The binder covers a mostly helical surface near the N-terminus of a DUF4440 domain-containing protein from Actinoplanes, along with an adjoining stretch of strand and loop. The surface mixes charged side chains with small and hydrophobic ones. All structures and binding effects described here are computed, and none is measured.

Target sequence: MQHEVAAAFEAYEKALISNDVEAILGFFAAGAVRYGLADQQVGLEEQRRWRLAQPPLPPGRFLRDTIISPYGDQVVVVNTRFGYPGRDVLGRQSQTWVRLPEGWRIVAAHVSEPLP

Starting binder, a nanobody numbered sequentially along its chain: QVKLEESGGGLVQAGGSLRLSCAASERTSDFFLTAWFRQAPGAEREFVAVIYELSESAYYADSVKGRFTISRDNAKVTVYLQMNNLKREDTAVYFCAVAKEPGPGELESDYDYWGQGTQVTVSS

Co-folded model of the target and the binder:
């Protein structure tokens, strides 16, 4: 059960690093809300538009301290920190995954950095 | 073709420890799972542990939880299996395997490349 979300999260991160916009969107529920560092999207069409307008992530993205927390059989929260070589500050990524008929999907996502 | 080489097997007394290593002839950005499986004499090969490449999340078979730890080195080149408090039923040939696609990771069919195996023998 927890392996399903771990597998989905790994596939999501692969899609994110590859800048594969349609693959990325496939991990989100239709009405998912995402708050980025300086951006936000309500629903998949806003997210598609935003991601198509963005350059690929810088090379060398790595994750640290990934925590996958199940809450019953229908909800899993994934928290991780991400970084890039040469940057002192790690970002934070929080995702709520829900078991839907089409599979596990992100319904809420938040990305932040600590304030200076 | 990717070649995997296990090392660190051997003979150990019950209660002892061993550390297995899995080195790949090449590491590419499309490796997403590395796992250990084992096969006791006369048995089917069974899942032991998996680590996800990006998240470094790890999952274990119930029979080894709390005793075995899968990990990677800082350079992400070698995957290890630290085996503590070894028991006679841990005697097996241990194989490492790598998958090029993210997936559940508990089935042999999830994996694309396999090592030749290293023998672990736990004596009483």
């Amino acid at each position: 059960m927890q392996h399903e979300v771990a597998a989905a999260f790994e596939a999501y991160e692969k899609a994110l690093i590859s800048n594969d916009v349609e693959a990325i969107l496939g991990f989100f529920a239709a009405g998912a809300v995402r708050y980025g560092l300086a951006d936000q999207q309500v629903g998949l069409e806003e997210q598609r538009r935003w991601r198509l307008a963005q350059p690929p992530l810088p090379p060398g993205r790595f994750l640290r301290d990934t925590i996958i927390s199940p809450y019953g059989d229908q909800v899993v929260v994934v928290n991780t920190r991400f970084g890039y070589p040469g940057r002192d500050v790690l970002g934070r990524q929080s995702q709520t995954w829900v078991r839907l008929p089409e599979g596990w999907r992100i319904v809420a996502a938040h990305v932040s950095e600590p304030l200076p | 073709q990717v070649k995997l080489e296990e090392s660190g097997g051997g003979l150990v007394q019950a209660g002892g420890s061993l550390r297995l290593s899995c080195a790949a002839s090449e590491r590419t950005s499309d490796f997403f799972l590395t796992a250990w499986f084992r096969q006791a004499p006369g048995a089917e090969r069974e899942f032991v542990a998996v680590i996800y490449e990006l998240s470094e999340s790890a999952y274990y078979a119930d029979s080894v939880k709390g005793r075995f730890t899968i990990s990677r080195d800082n350079a992400k080149v070698t995957v290890y299996l630290q085996m503590n408090n070894l028991k006679r039923e841990d005697t097996a040939v241990y194989f490492c395997a790598v998958a090029k696609e993210p997936g559940p990771g508990e089935l042999e069919s999830d994996y694309d490349y396999w090592g030749q195996g290293t023998q672990v023998t736990v004596s009483s």

Each candidate adds mutations to the incumbent, the best binder so far, and is judged against it. Target residues are labelled as such; all others belong to the binder.

In CDR2, Ser57 grazes target Thr66 and Ile68, while Ala58 has no lasting contact. What follows from combining p.Ser57Val and p.Ala58Thr?

Prediction: The candidate outperforms the start in silico and becomes the incumbent. Val57 rests against both target residues, plausibly because its branched hydrocarbon suits their nonpolar surfaces. Thr58 makes no lasting contact, but neither mutation is tested alone, so the credit cannot be divided.

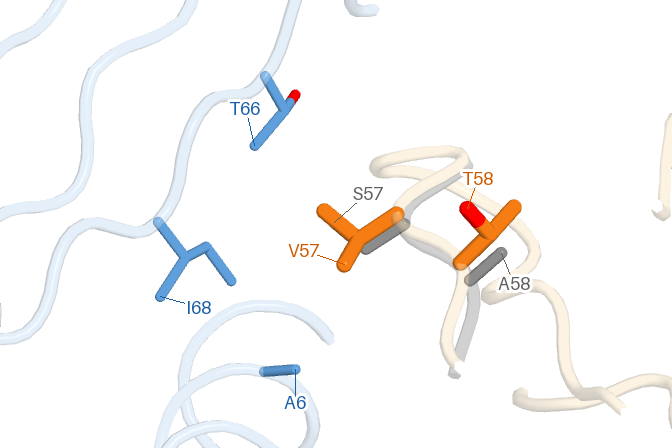
p.Ser57Val and p.Ala58Thr near target Ala6, Thr66 and Ile68, with old side chains gray, new ones orange and target residues blue. The close-ups each come from a single predicted structure, whose polar contacts are dashed; the text follows the consensus of the predictions, so the two can differ.

Tyr52 in CDR2 lies against target Ala6, Ala7 and Glu10 and hydrogen-bonds to the backbone of target His3. How does p.Tyr52Ile fare?

Prediction: It is predicted to be severely damaging. Ile52 retains only target Ala6 and Glu10, and Pro104 also loses its backbone hydrogen bond to target His3. A shorter, branched side chain probably covers the helix less well than a flat ring.

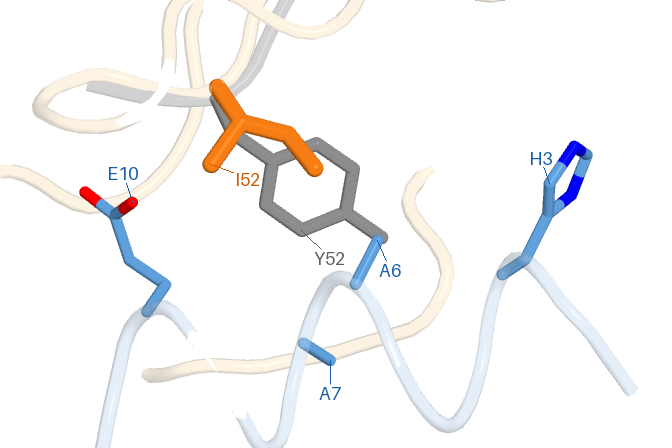
p.Tyr52Ile beside target His3, Ala6, Ala7 and Glu10.

Phe32 in CDR1 touches target Glu10 and Lys14. Leu54 in CDR2 touches both, plus target Glu13 and Ile17, and its backbone bonds to target Glu10. What do p.Phe32Tyr and p.Leu54Gly do together?

Prediction: The pair is predicted to destabilize the complex greatly. Tyr32 contacts only target Lys14, and Gly54 keeps only the backbone bond. Backbone bonds from Glu53 to target Glu10 and from Pro104 to target His3 disappear. Losing leucine's broad contact is a plausible cause, though this candidate alone cannot establish it.

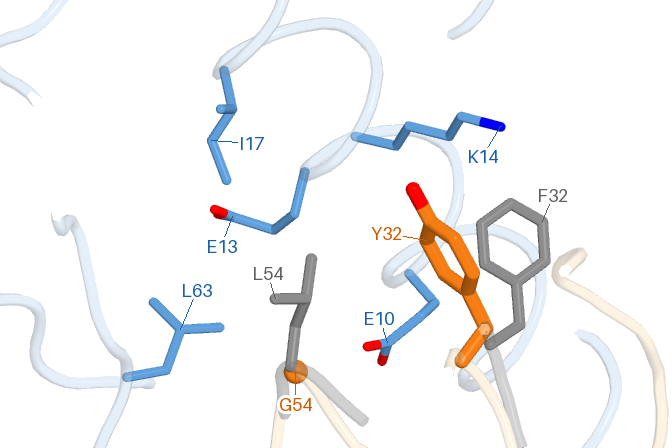
p.Phe32Tyr and p.Leu54Gly near target Glu10, Glu13, Lys14 and Ile17.

What happens when p.Phe32Tyr alone alters the ring beside target Glu10 and Lys14?

Prediction: It is predicted to be tolerated, without displacing the incumbent. Tyr32 keeps both contacts and adds target Ala11. This points to p.Leu54Gly, alone or in combination, as the source of the preceding loss.

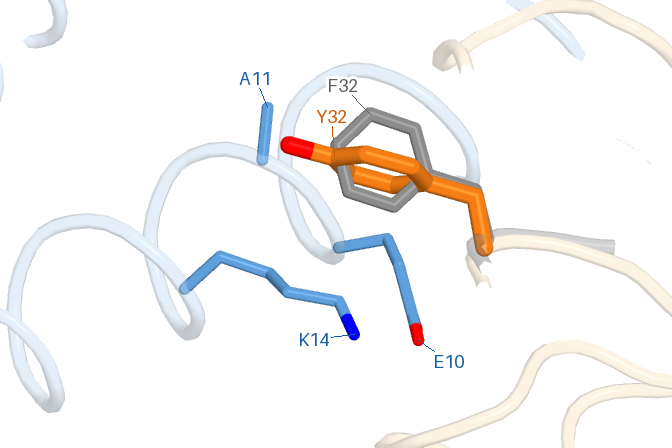
p.Phe32Tyr beside target Glu10, Ala11 and Lys14.

Tyr52 contacts target Ala6, Ala7 and Glu10 and bonds to the target His3 backbone. What is the effect of removing its hydroxyl with p.Tyr52Phe?

Prediction: Computed performance is about level, and Tyr52 stays. Phe52 lacks the hydrogen bond but keeps the other contacts, while Pro104 settles against target His3. Given the isoleucine result, the ring appears to matter more than the hydroxyl.

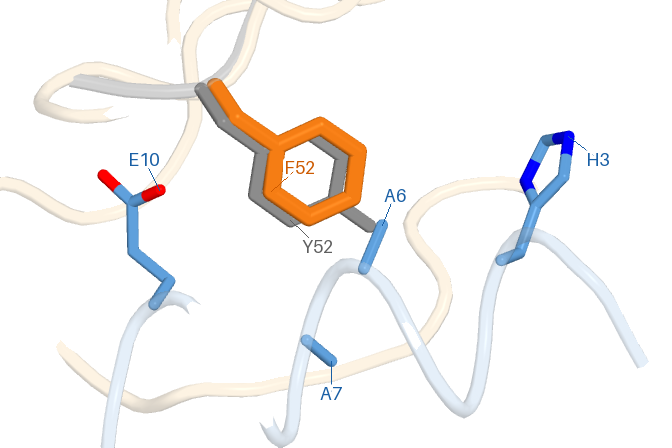
p.Tyr52Phe beside target His3, Ala6, Ala7 and Glu10.

Tyr59 in CDR2 spans target Gln2, His3 and Ala6, hydrogen-bonding to the backbone of the glutamine. How does p.Tyr59Thr compare?

Prediction: This candidate underperforms in silico. Thr59 touches only target His3. Although threonine also carries a hydroxyl, it is probably too short to reproduce tyrosine's bond or coverage.

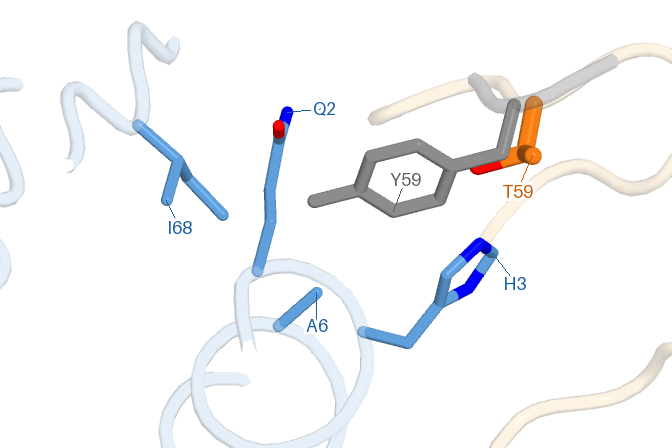
p.Tyr59Thr near target Gln2, His3 and Ala6.

Glu106 in CDR3 leans on target His3. What comes of reversing its charge with p.Glu106Arg?

Prediction: The mutation is predicted to be damaging. Arg106 still touches target His3, so the contacts do not explain the loss. An acid may simply be a better neighbour for histidine, which can donate hydrogen bonds and carry positive charge.

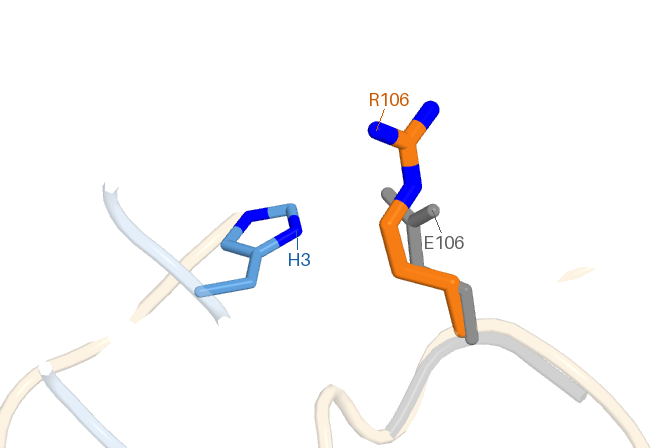
p.Glu106Arg beside target His3.

Glu53 in CDR2 bonds to target Glu10 through its backbone. What comes of reversing its charge with p.Glu53Lys?

Prediction: The change is predicted to stabilize the complex, and Lys53 joins the incumbent. The backbone bond persists and no new contact appears. Longer-range electrostatics may be responsible, since a positive charge replaces a negative one near target Glu10.

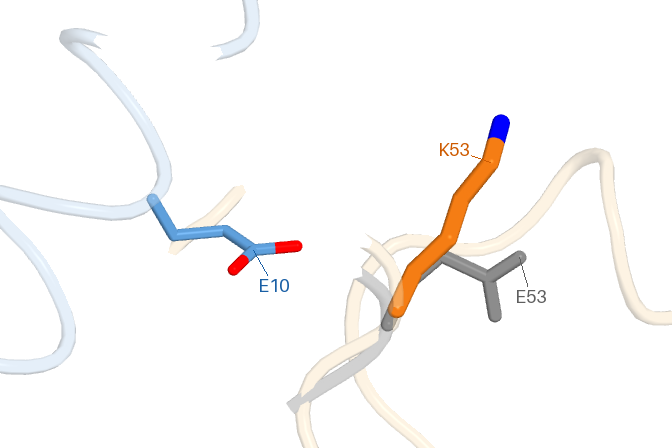
p.Glu53Lys beside target Glu10.

Lys53 has that backbone bond to target Glu10, and Gly103 in CDR3 just brushes target Ala7. How do p.Lys53Glu and p.Gly103Pro fare together?

Prediction: They underperform in silico. Both positions keep their contacts, and Ser29 gains a backbone bond to target Lys14, but Glu101 loses its salt bridge to that lysine. Undoing the favorable charge reversal probably contributes; the proline's own effect is unresolved.

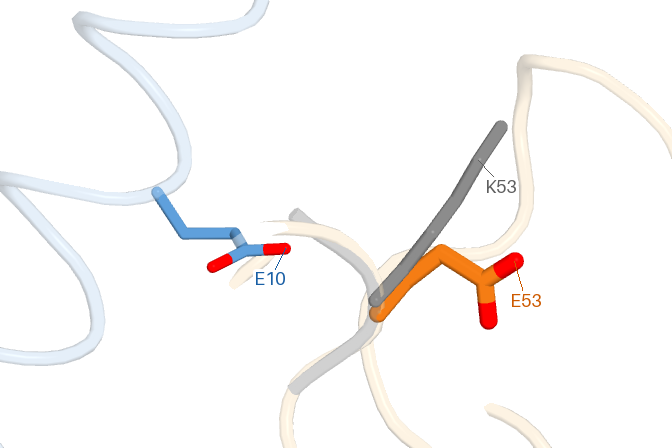
The p.Lys53Glu mutation beside target Glu10.

Ser55 in CDR2 nestles against target Phe9 and Thr66. Its backbone bonds to target Glu10 and Thr66, and its side chain also bonds to the glutamate. What does p.Ser55Asn do?

Prediction: A large destabilization is predicted. Asn55 preserves these interactions and adds a bond to the backbone of target Ala6, which Val57 now touches too. However, Tyr59 loses its hold on target Gln2 and Ala6. The larger side chain may crowd a snug site and shift its neighbours.

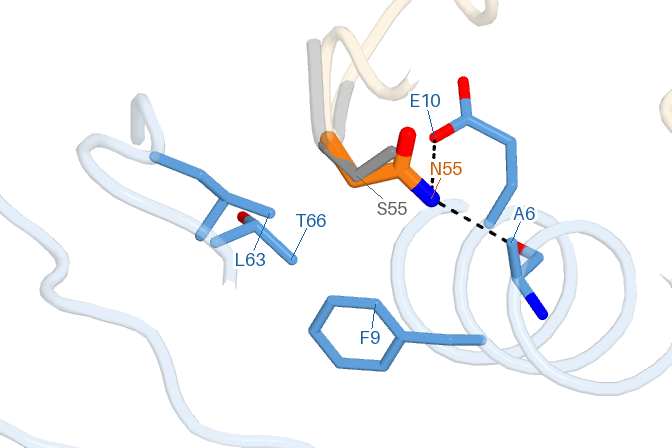
p.Ser55Asn among target Ala6, Phe9, Glu10 and Thr66.

With Lys53 in place, Phe32 still meets target Glu10 and Lys14. How does p.Phe32Tyr perform in this background?

Prediction: It matches the incumbent in silico and is not adopted. Tyr32 makes the same contacts, suggesting that its hydroxyl adds little.

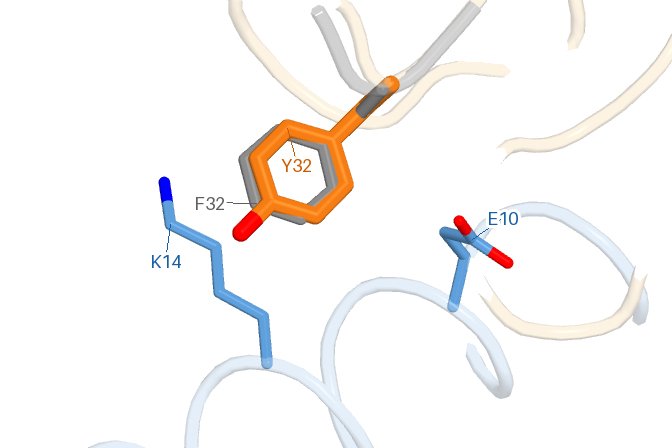
p.Phe32Tyr beside target Glu10 and Lys14.

Leu54 covers target Glu10, Glu13, Lys14 and Ile17, with a backbone bond to the first. What follows from p.Leu54Arg?

Prediction: The candidate underperforms badly in silico. Its placement on the target is too uncertain for contacts to be described. Despite the nearby acids, this site may need a hydrophobic side chain against target Ile17 and the hydrocarbon stems of the charged residues, which would also fit the glycine result.

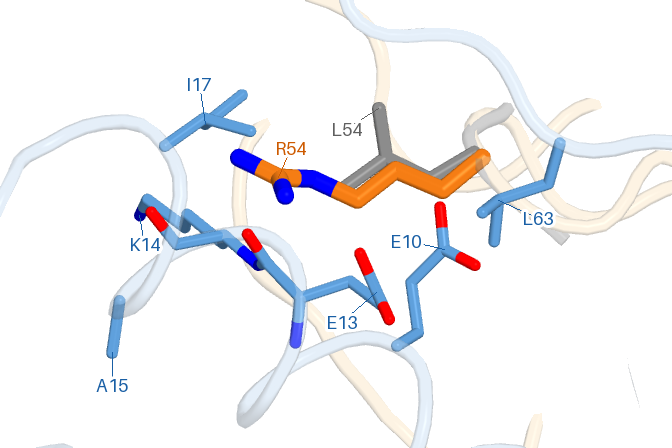
p.Leu54Arg, overlaid on the incumbent's pose, near target Glu10, Glu13, Lys14 and Ile17.

Gly103 makes only glancing contact with target Ala7. What follows from p.Gly103Lys?

Prediction: It is predicted to be advantageous and is carried forward. Lys103 itself still only grazes target Ala7, but the flanking Pro102 and Pro104 now press against that residue. Replacing flexible glycine may favor a better-fitting loop shape, although added positive charge could also contribute.

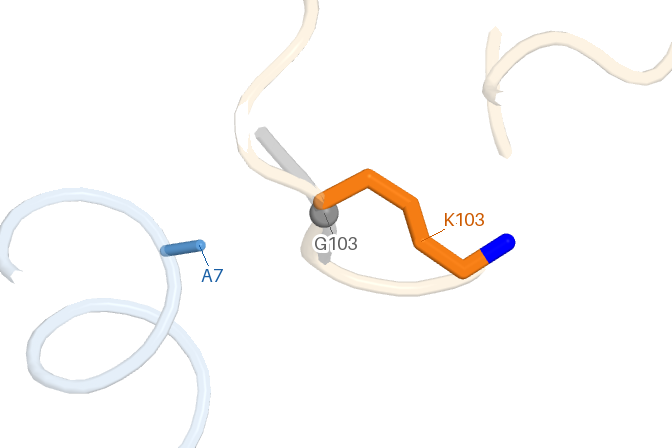
p.Gly103Lys beside target Ala7.

Tyr52 now rests on target Ala6 and Glu10. How does the binder respond to p.Tyr52Arg?

Prediction: The mutation is predicted to destabilize the complex severely. Arg52 keeps both contacts and forms a salt bridge with target Glu10, against which Ser55 now also rests. Yet that glutamate loses its contact with Phe32 and its bonds to the Lys53 and Leu54 backbones. The new ion pair seems to disrupt a more valuable network.

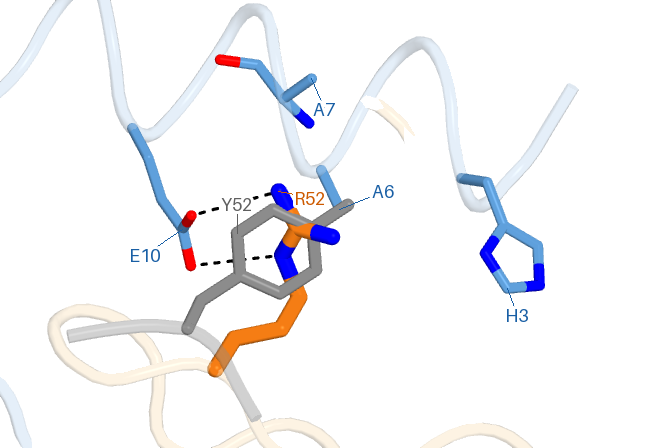
p.Tyr52Arg beside target His3, Ala6, Ala7 and Glu10.

In the incumbent carrying Lys103, Phe32 remains against target Glu10 and Lys14. What does p.Phe32Tyr do here?

Prediction: Once more it is predicted to be tolerated without clear gain, so Phe32 stays. The contacts are unchanged, and either ring appears to serve.

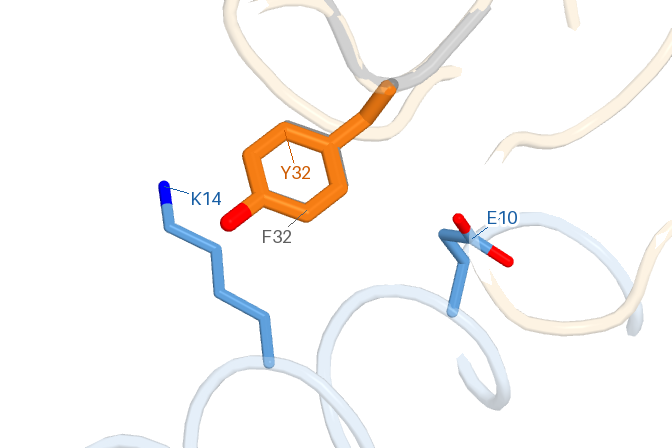
p.Phe32Tyr with target Glu10 and Lys14.

In the same incumbent, what does p.Tyr52Phe do to the ring lying on target Ala6 and Glu10?

Prediction: Computed binding is essentially unchanged, and Tyr52 is retained. Phe52 keeps both contacts, again suggesting that the hydroxyl is dispensable.

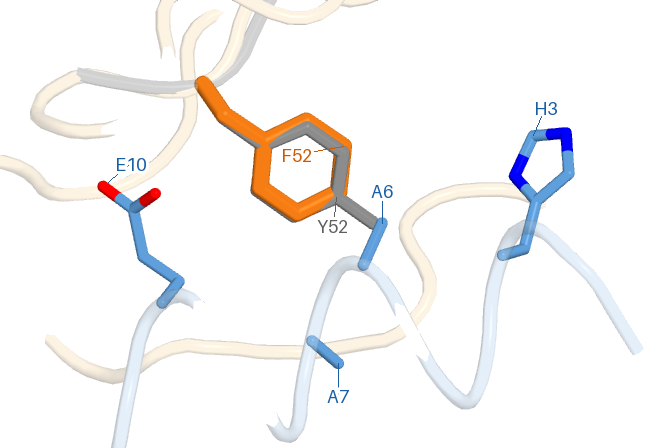
p.Tyr52Phe with target His3, Ala6, Ala7 and Glu10.

The best design overall carries p.Glu53Lys, p.Ser57Val, p.Ala58Thr and p.Gly103Lys. It far outperforms the start in silico, and its interface is modelled with confidence.

Final binder: QVKLEESGGGLVQAGGSLRLSCAASERTSDFFLTAWFRQAPGAEREFVAVIYKLSEVTYYADSVKGRFTISRDNAKVTVYLQMNNLKREDTAVYFCAVAKEPKPGELESDYDYWGQGTQVTVSS

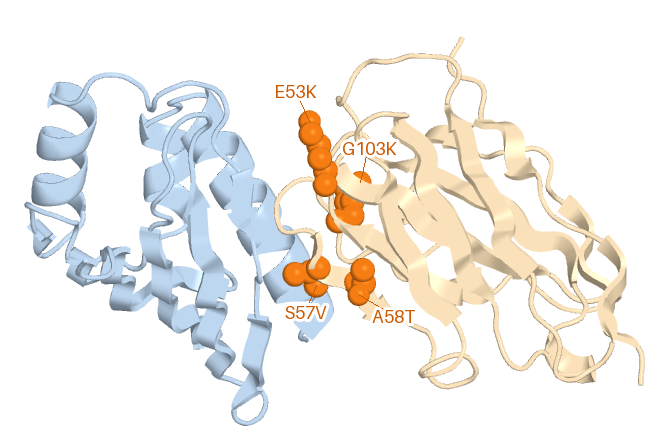
The final complex, with the target pale blue, the binder pale orange and side chains that differ from the start shown as orange spheres.

The predictions favor a binder built around target Glu10, which receives hydrogen bonds from the backbone at positions 53 to 55 and from the Ser55 side chain. Around this network they favor an aromatic ring at 52, hydrophobic leucine at 54, small serine at 55 and long-reaching tyrosine at 59. Either phenylalanine or tyrosine serves at 32 and 52. Valine at 57, tested only with threonine at 58, covers target Thr66 and Ile68. In CDR3, Glu101 pairs with target Lys14, and Pro102 and Pro104 lie along the helix.

Charge preferences depend on position: the predictions favor lysine at 53 and 103, but glutamate over arginine at 106. They argue against arginine at 52 or 54, smaller side chains in place of the ring at 52 or 59 or the leucine at 54, and extra bulk at 55, even when a mutation brings a new hydrogen bond or salt bridge.